How does a binder get a grip on a surface where greasy rings sit beside polar amides and bare backbone? That is the problem posed by this site on a nitrogen regulatory protein. Its phenylalanines offer hydrophobic packing, but any polar group covered along with them loses its water and needs a new hydrogen-bonding partner.

The target sequence is: MTLETILPPERALFGVPGGSKKRVLEFFSTFIAQNTPSLDSQEVFARLIGRERLGSTGIGNGVAIPHARSPHCHSPVAAFLQLAEPIDFDAIDGEPVDLVFVLLVPEEADDTHLALLSQVASIMNDVDTRVALRKSNSQRELHERLIEAIRRQTPTPL

The binder is a nanobody, and it starts as: QWQLVESGGGLVQAGGSLRLSCTASGFTFSTNNMGWYRQTAGNEREWVAFIVFNGVTAYADSVKGRFTISRDNAKNTVYLQMNSLKPEDTAVYYCATAAGGYGGRYSWGQGTPVTVSS

The predicted pose of the binder on its target:
Amino acid sequence: MTLETILPPERALFGVPGGSKKRVLEFFSTFIAQNTPSLDSQEVFARLIGRERLGSTGIGNGVAIPHARSPHCHSPVAAFLQLAEPIDFDAIDGEPVDLVFVLLVPEEADDTHLALLSQVASIMNDVDTRVALRKSNSQRELHERLIEAIRRQTPTPL
Amino acid sequence: QWQLVESGGGLVQAGGSLRLSCTASGFTFSTNNMGWYRQTAGNEREWVAFIVFNGVTAYADSVKGRFTISRDNAKNTVYLQMNSLKPEDTAVYYCATAAGGYGGRYSWGQGTPVTVSS
């Protein structure tokens, strides 16, 4: 299972309404539950907010990586949200966040979801990737640039 | 330049229906997500419904089951069918998109007022 396979075009969302950390996480939780029958919006939101209370997932440079375990999540779910306006996310560098990479994993997830989270962090740490994503003018373009960035992080076999 | 024009608002009794339209021009409608938002006096705009370019939808809990967002890419138009209207649905309704420009700025229509009387 790769990050590319769990991030379909409909989960690379361009122009997501911002406002606040709470509203962005509510939007995502509603969106994903309405389009993934096993998930419940209130449960997903509670898990994501509960994780945020342990320490912000805002990793700097306008990036946050909200993530949580969920008992109704049967396989990892990834989503990328480009916010229409940057929001306060209590990020470690004090800067507002406009790039949000969300990861939901099963309650009984193993080392696989640590690898996914590490891969997300590595992709979003690259300045050229953040610039390319911010230059996107459509959801299709956003998804294409995100997939290109994922592929660049994957070593080519010899 | 690109524009969003809302229409279809008005006065309606509780339990009634309205269909809002939002016509877009000046950008590539078929590759953009569209949203409906509403605002009452003195409050922040609230998200109502969202439609992805490929037809995937989501609704705020307060309207799910009563409102339906849809799009017609041939007409560059997004719709909001509002059924079983309640007085608390009274607001100015806005469509919006993040279209054009570096950084994905969100663009808004001028709004269409909806009043639901009890």

Every structure and outcome here is computed, with no experimental confirmation. Residues are numbered sequentially along each chain, without an antibody numbering scheme.

In the starting model, the nanobody's first binding loop, CDR1, meets the target's Phe14 and Gln139. CDR2 and the nearby framework lie along a target helix carrying Phe27, Phe31, Gln34 and Asn35, while CDR3 reaches the target's Gly15, Ala84 and Arg134.

The first variant is Thr31Gln/Ala58Tyr/Gly100Asn. Ala58 in CDR2 rests against the target's Phe31, while Thr31 in CDR1 and Gly100 in CDR3 only graze the target's Asn137 to Gln139 stretch. Predicted affinity is lower than that of the start. The model cannot place this variant reliably, but tyrosine may be too large for the space beside the helix.

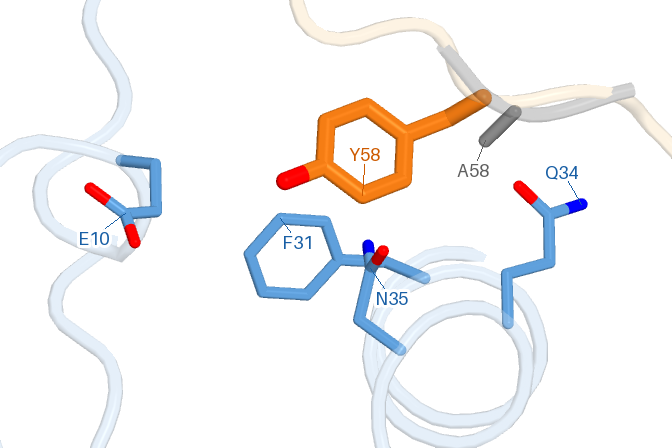
Ala58Tyr is shown with the old side chain in gray, the new one in orange, and the target's Glu10, Phe31, Gln34 and Asn35 in blue. Dashes in these pictures mark polar contacts in a single prediction; the discussion ignores those that don't recur across predictions.

Phe53Lys/Gly103Leu changes a CDR2 ring lying on the target's Gln139 and a CDR3 glycine brushing its Gln82 and Arg134. The computed result is a large loss of binding, with no dependable structure. Either losing the ring or crowding the glycine's position could be responsible.

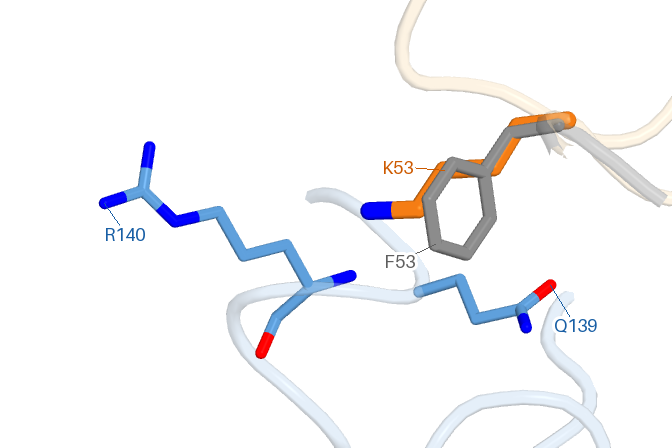
Phe53Lys is shown with the target's Gln139 and Arg140.

Thr31Ile/Asn32Asp/Asn33Asp reworks CDR1. The first two positions hardly touch the target, but Asn33 hydrogen-bonds to its Gln139 and to the backbone of its Phe14. This binder is predicted to engage less tightly than the start. Its placement is uncertain, though neighboring negative charges would plausibly be costly to bury.

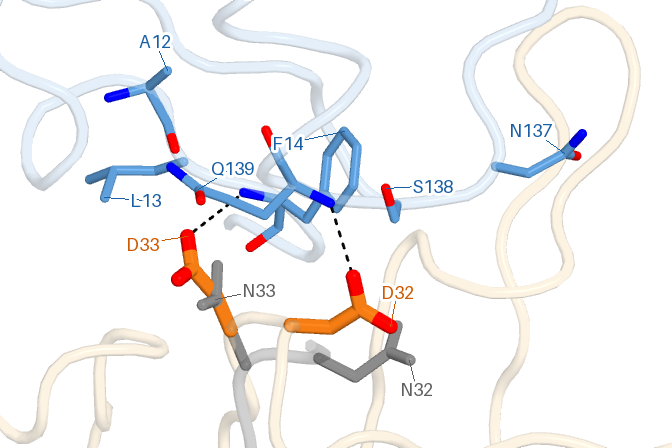
Asn33Asp and Asn32Asp appear near the target's Leu13, Phe14, Ser138 and Gln139.

In Phe50Met/Val52Asn, the original CDR2 residues sit against the target's Phe27 and Phe31, respectively. Modelled affinity falls, and the new contacts are unresolved. A flexible chain and a polar amide may cover these aromatic rings less well.

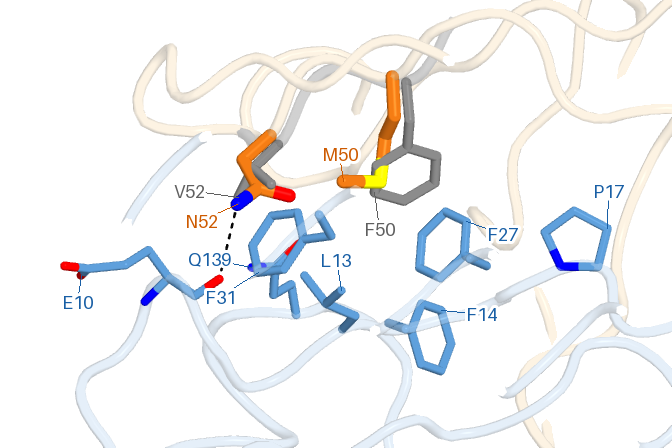
Phe50Met and Val52Asn are drawn with target residues including Pro17, Phe27 and Phe31.

Phe50Met/Asn54Asp again replaces the ring facing the target's Phe27, this time along with a CDR2 asparagine that skims the target's Glu10. Predicted binding suffers a large loss relative to the start. No trustworthy arrangement emerges, but repulsion between the aspartate and that glutamate could add to any cost of removing the ring.

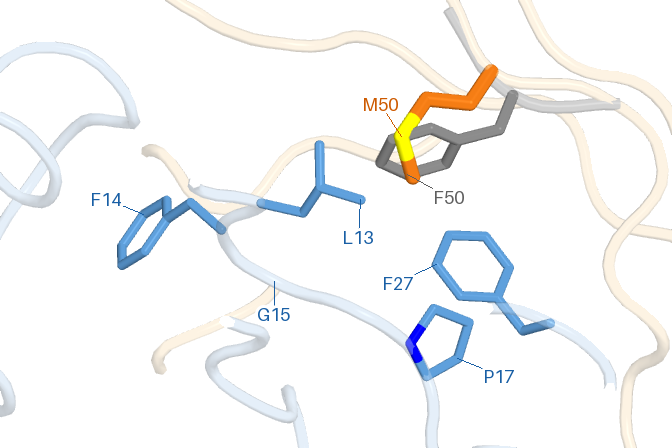
Phe50Met is shown among the target's Leu13, Phe14, Gly15, Pro17 and Phe27.

Asn33Pro/Tyr59Phe alters the partner of the target's Phe14 and Gln139, plus a CDR2 residue whose backbone bonds to the target's Gln34. The variant is expected to hold less tightly than the start, and its geometry is unclear. Proline cannot donate a hydrogen bond and may also distort CDR1.

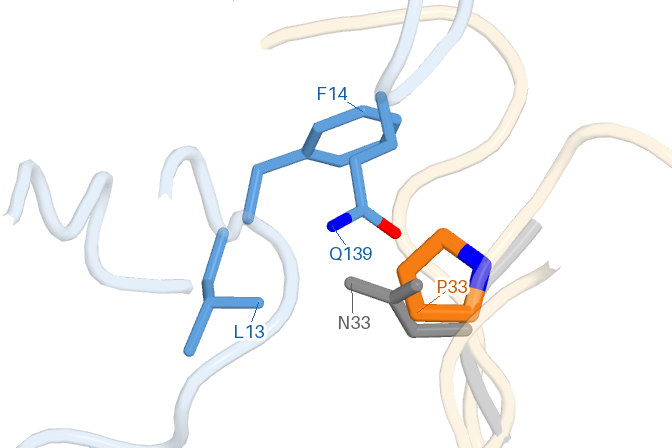
Asn33Pro appears beside the target's Leu13, Phe14 and Gln139.

Next comes Asn54Gln/Thr57Ile/Tyr102Phe. Asn54 lies near the target's Glu10, the Thr57 backbone bonds to its Asn35, and Tyr102 in CDR3 leans on its Arg134. Predicted affinity is far lower. There is no reliable model of the complex, and the old contacts do not explain so large a drop.

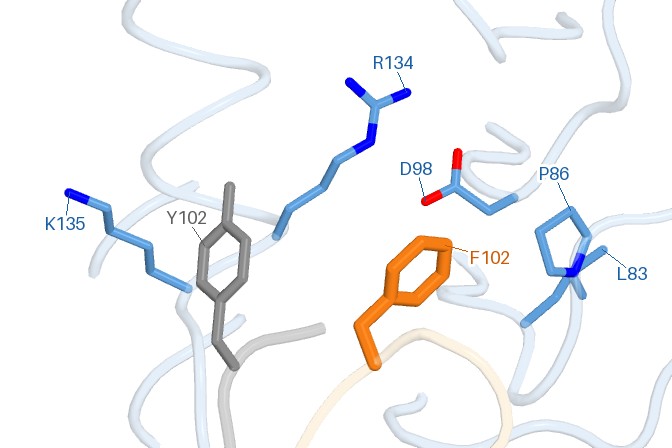
Tyr102Phe is overlaid on the earlier design's pose, near the target's Leu83, Arg134 and Lys135.

Asn33Tyr/Gly100Asp/Gly104Ile replaces the hydrogen-bonding CDR1 asparagine and two CDR3 glycines, one just reaching the target's Asn137 and the other its Phe14 and Ala84. The calculation gives a loss of binding, so the start remains the best design so far. With the docking uncertain, crowding by the larger side chains is only a guess.

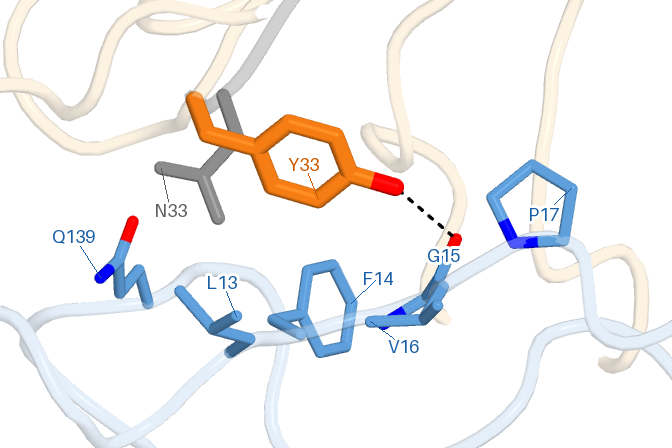
Asn33Tyr is drawn with the target's Leu13 through Pro17 and Gln139.

Phe53Arg/Tyr106Leu exchanges two aromatics. Phe53 lies on the target's Gln139, while Tyr106 in CDR3 touches the target's Gly15 and Ala84 and hydrogen-bonds to that glycine's backbone. This binder is predicted to engage more tightly than the start, and both edits are carried forward.

Arg53 still lies against Gln139, and Leu106 keeps the Ala84 contact without the hydrogen bond. The whole nanobody shifts, bringing Phe50 onto the target's Gly15 and Pro17, and Ala58 onto its Phe27. In exchange, Trp47 leaves the target's Thr30, Thr57 loses its bond to Asn35, and Asn33 no longer packs against Gln139. The new seating may give a better hydrophobic fit, though neither edit can be credited alone.

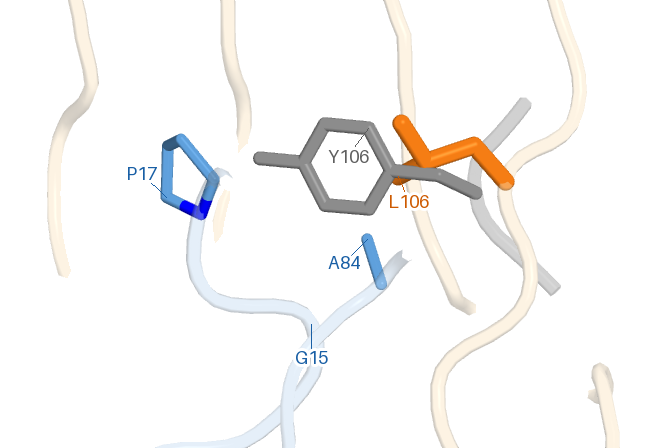
Tyr106Leu is shown with the target's Gly15, Pro17 and Ala84.

On this new base, Arg53Thr/Gly101Phe changes the residue against the target's Gln139 and a CDR3 glycine grazing its Phe14, Ser136 and Asn137. Computed affinity is far below that of the best design so far. The contacts cannot be read with confidence, but the loop may lack room for a phenyl ring.

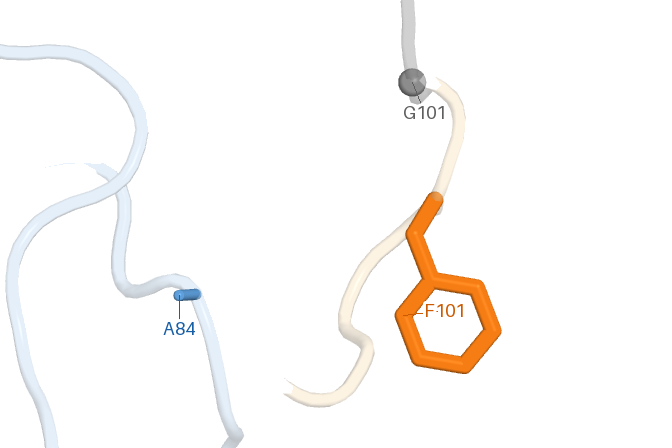
Gly101Phe appears with the target's Ala84.

In Val52Tyr/Thr57His/Gly103Ser, the original valine touches the target's Leu13 and Phe31. Thr57 bonds through its backbone to the target's Gln34, and Gly103 pairs backbone to backbone with its Arg134 and Ser136. The predicted result is a steep loss, without a settled structure. Tyrosine may overfill the valine's space, and even serine could disturb a close backbone pairing.

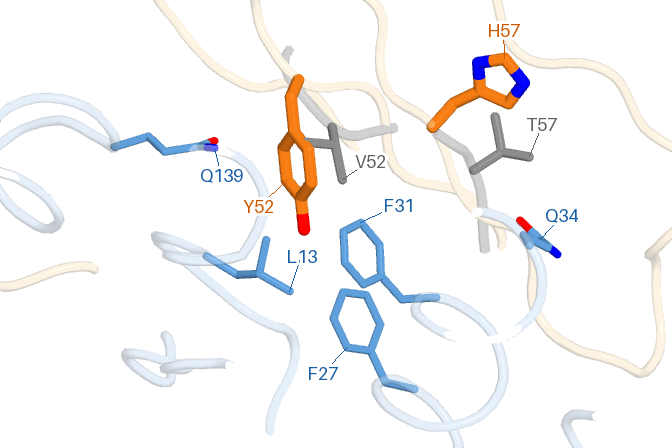
Val52Tyr and Thr57His are drawn with the target's Leu13, Phe27, Phe31, Gln34 and Gln139.

Val56Asn/Tyr102Arg/Leu106Arg replaces a CDR2 valine on the target's Phe31 and Gln34, a tyrosine now on its Lys135, and the leucine on its Ala84. The binder is modelled as engaging far less tightly, and its position is doubtful. Added positive charge in CDR3 may be unwelcome near the target's Arg134 and Lys135.

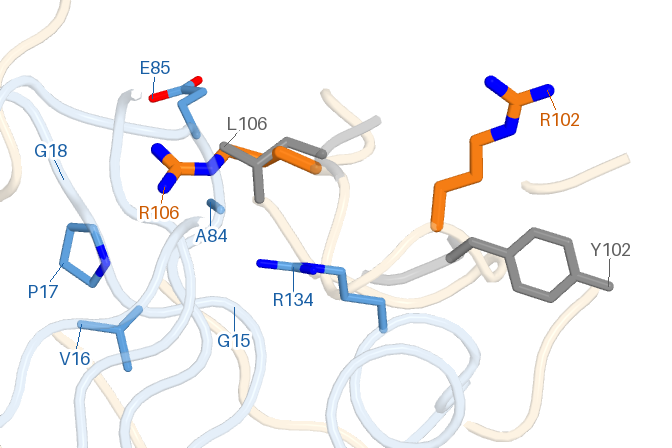
Tyr102Arg and Leu106Arg are shown with target residues including Gly15, Ala84, Glu85 and Arg134.

Val56Ala/Ala98Val/Tyr102Arg edits the same valine and tyrosine, together with a CDR3 alanine set against the target's Phe14. Expected affinity is much lower than for the best design so far. No clear binding mode appears, leaving charge repulsion, crowding at Phe14 and reduced helix coverage all as possibilities.

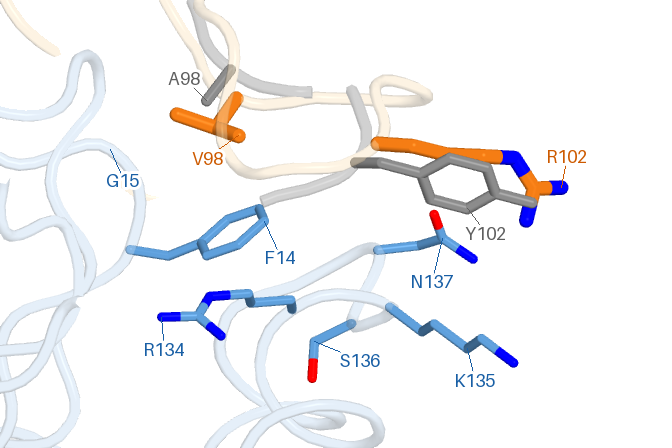
Ala98Val and Tyr102Arg appear with the target's Phe14, Gly15 and Arg134 through Asn137.

Ala58Gly/Ala98Arg changes the alanines touching the target's Phe27 and Phe14, respectively. Computed binding drops sharply, and the complex is poorly defined. Glycine removes a packing methyl group, while arginine probably needs more space than position 98 offers.

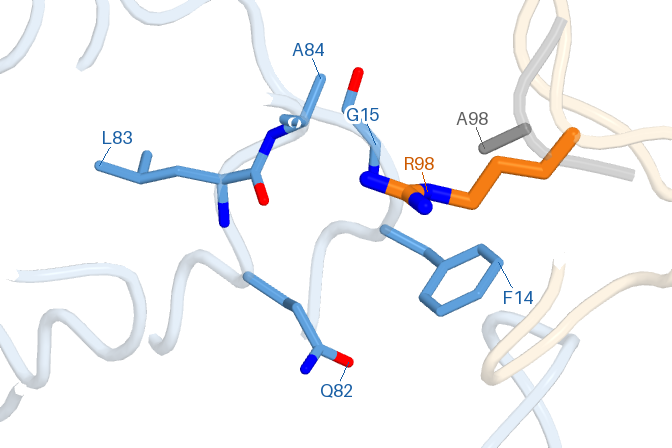
Ala98Arg is superimposed on the earlier design's pose, with the target's Phe14, Gly15 and Gln82 through Ala84.

Phe50Gly/Arg53His replaces the ring spanning the target's Gly15, Pro17 and Phe27, and the arginine on its Gln139. This variant is predicted to hold far less tightly. Its structure is uncertain, but deleting the ring would likely leave a hole in the hydrophobic contact.

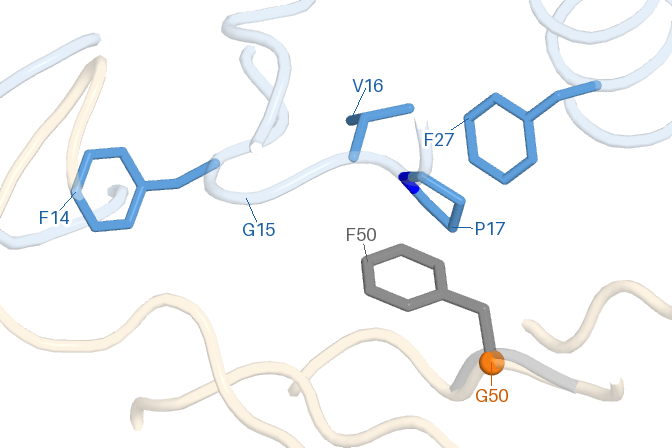
Phe50Gly is laid onto the earlier design's pose, beside the target's Phe14 through Pro17 and Phe27.

Val56Asn/Ala58Val changes two residues facing the target helix, where Val56 meets Phe31 and Gln34, and Ala58 meets Phe27. Predicted affinity is higher, and both edits join the best design so far.

Asn56 retains the packing and adds hydrogen bonds to the target's Gln34 and Asn35, while Val58 reaches its Thr30 as well as Phe27. The pair seems to match the helix's mix of polar and greasy groups. Val56Asn also appears in an earlier losing variant, which suggests that the accompanying arginines are the trouble there.

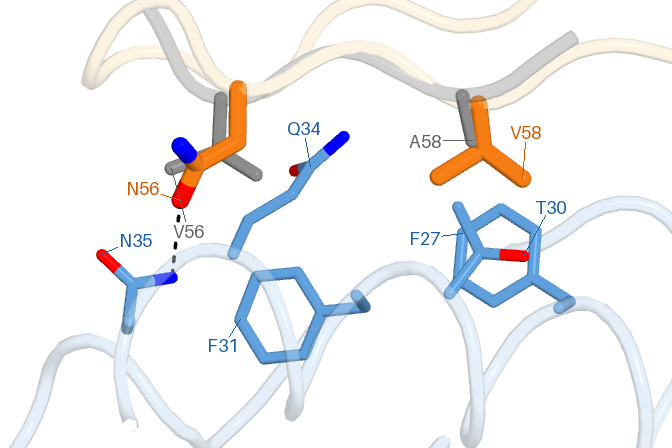
Val56Asn and Ala58Val are shown with the target's Phe27, Thr30, Phe31, Gln34 and Asn35.

Arg53Val/Tyr102Thr shortens the side chain on the target's Gln139 and the one on its Lys135 and Asn137. The computed result is roughly parity, so neither edit is kept. Val53 scarcely reaches Gln139, whereas Thr102 stays against Lys135 and hydrogen-bonds to Asn137. Lost packing and new bonds may cancel, or neither large side chain may contribute much.

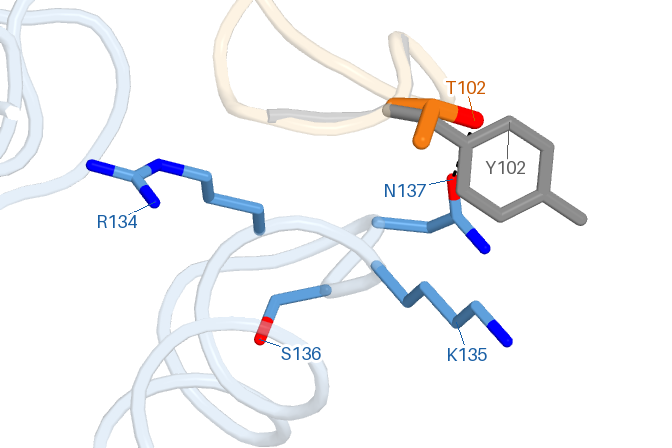
Tyr102Thr is drawn with the target's Arg134, Lys135, Ser136 and Asn137.

In Asn33Met/Val52Thr/Thr57Arg, the outgoing asparagine bonds to the target's Phe14 and Gln139, the valine touches its Leu13 and Phe31, and the threonine's backbone bonds to its Gln34. This binder is predicted to engage more tightly than the best design so far, and all three edits are kept.

Met33 lies across the target's Leu13, Phe14 and Gln139, and its backbone bonds to that glutamine. Thr52 stays on Phe31, and the Arg57 backbone bonds to the target's Asn35. The binder's unedited Thr31 now pairs with the backbone of the target's Gln139 and Arg140, although Phe50 and Asn56 give up some packing. Flexible methionine may help CDR1 settle against the target, but its share cannot be separated from the others.

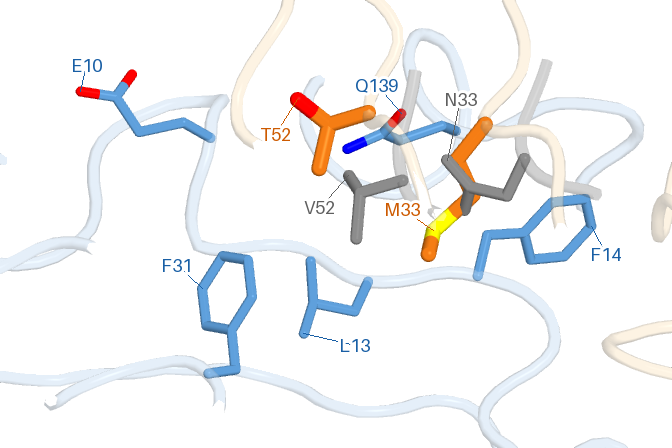
Asn33Met and Val52Thr appear with the target's Glu10, Leu13, Phe14, Phe31 and Gln139.

That variant is the best overall, with predicted binding far stronger than the start's. It carries Asn33Met/Val52Thr/Phe53Arg/Val56Asn/Thr57Arg/Ala58Val/Tyr106Leu, and its sequence is: QWQLVESGGGLVQAGGSLRLSCTASGFTFSTNMMGWYRQTAGNEREWVAFITRNGNRVYADSVKGRFTISRDNAKNTVYLQMNSLKPEDTAVYYCATAAGGYGGRLSWGQGTPVTVSS

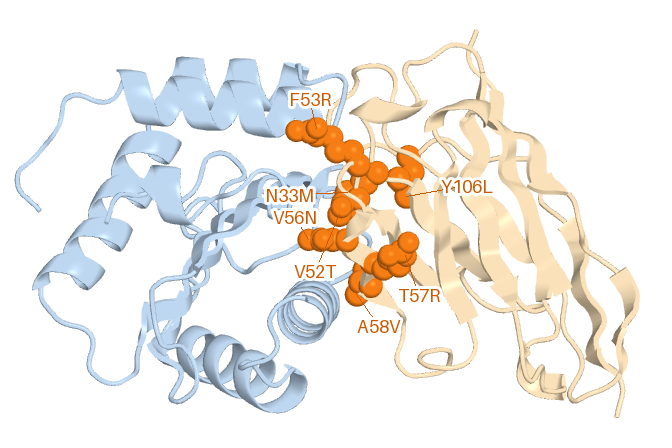
The whole final complex is shown with the target in pale blue, the binder in pale orange, and side chains that differ from the start as orange spheres.

For this target, the predictions favor a hydrophobic center with carefully sized side chains around it. The binder's Tyr37, Trp47 and Phe50 together cover the target's Pro17 and Phe27. Compact, branched residues at 52 and 58 fit against the target's Phe31, and asparagine at 56 suits the polar end of that helix. Around the target's Phe14 and Ala84, the favored set is methionine at 33, alanine at 98 and leucine at 106.

Much of the polar recognition comes from backbone: binder positions 57 and 59 bond to the target helix, while 31, 33, 53, 101 and 103 bond along the target's Arg134 to Arg140 stretch. The side chains at 53 and 102 appear to allow some latitude. Because the edits all come in groups, the cautions are tentative, but the predictions favor keeping Phe50, Asn54 and the CDR3 glycines, and avoiding large rings at 33, 52 and 58, extra bulk at 98, and added positive charge in CDR3.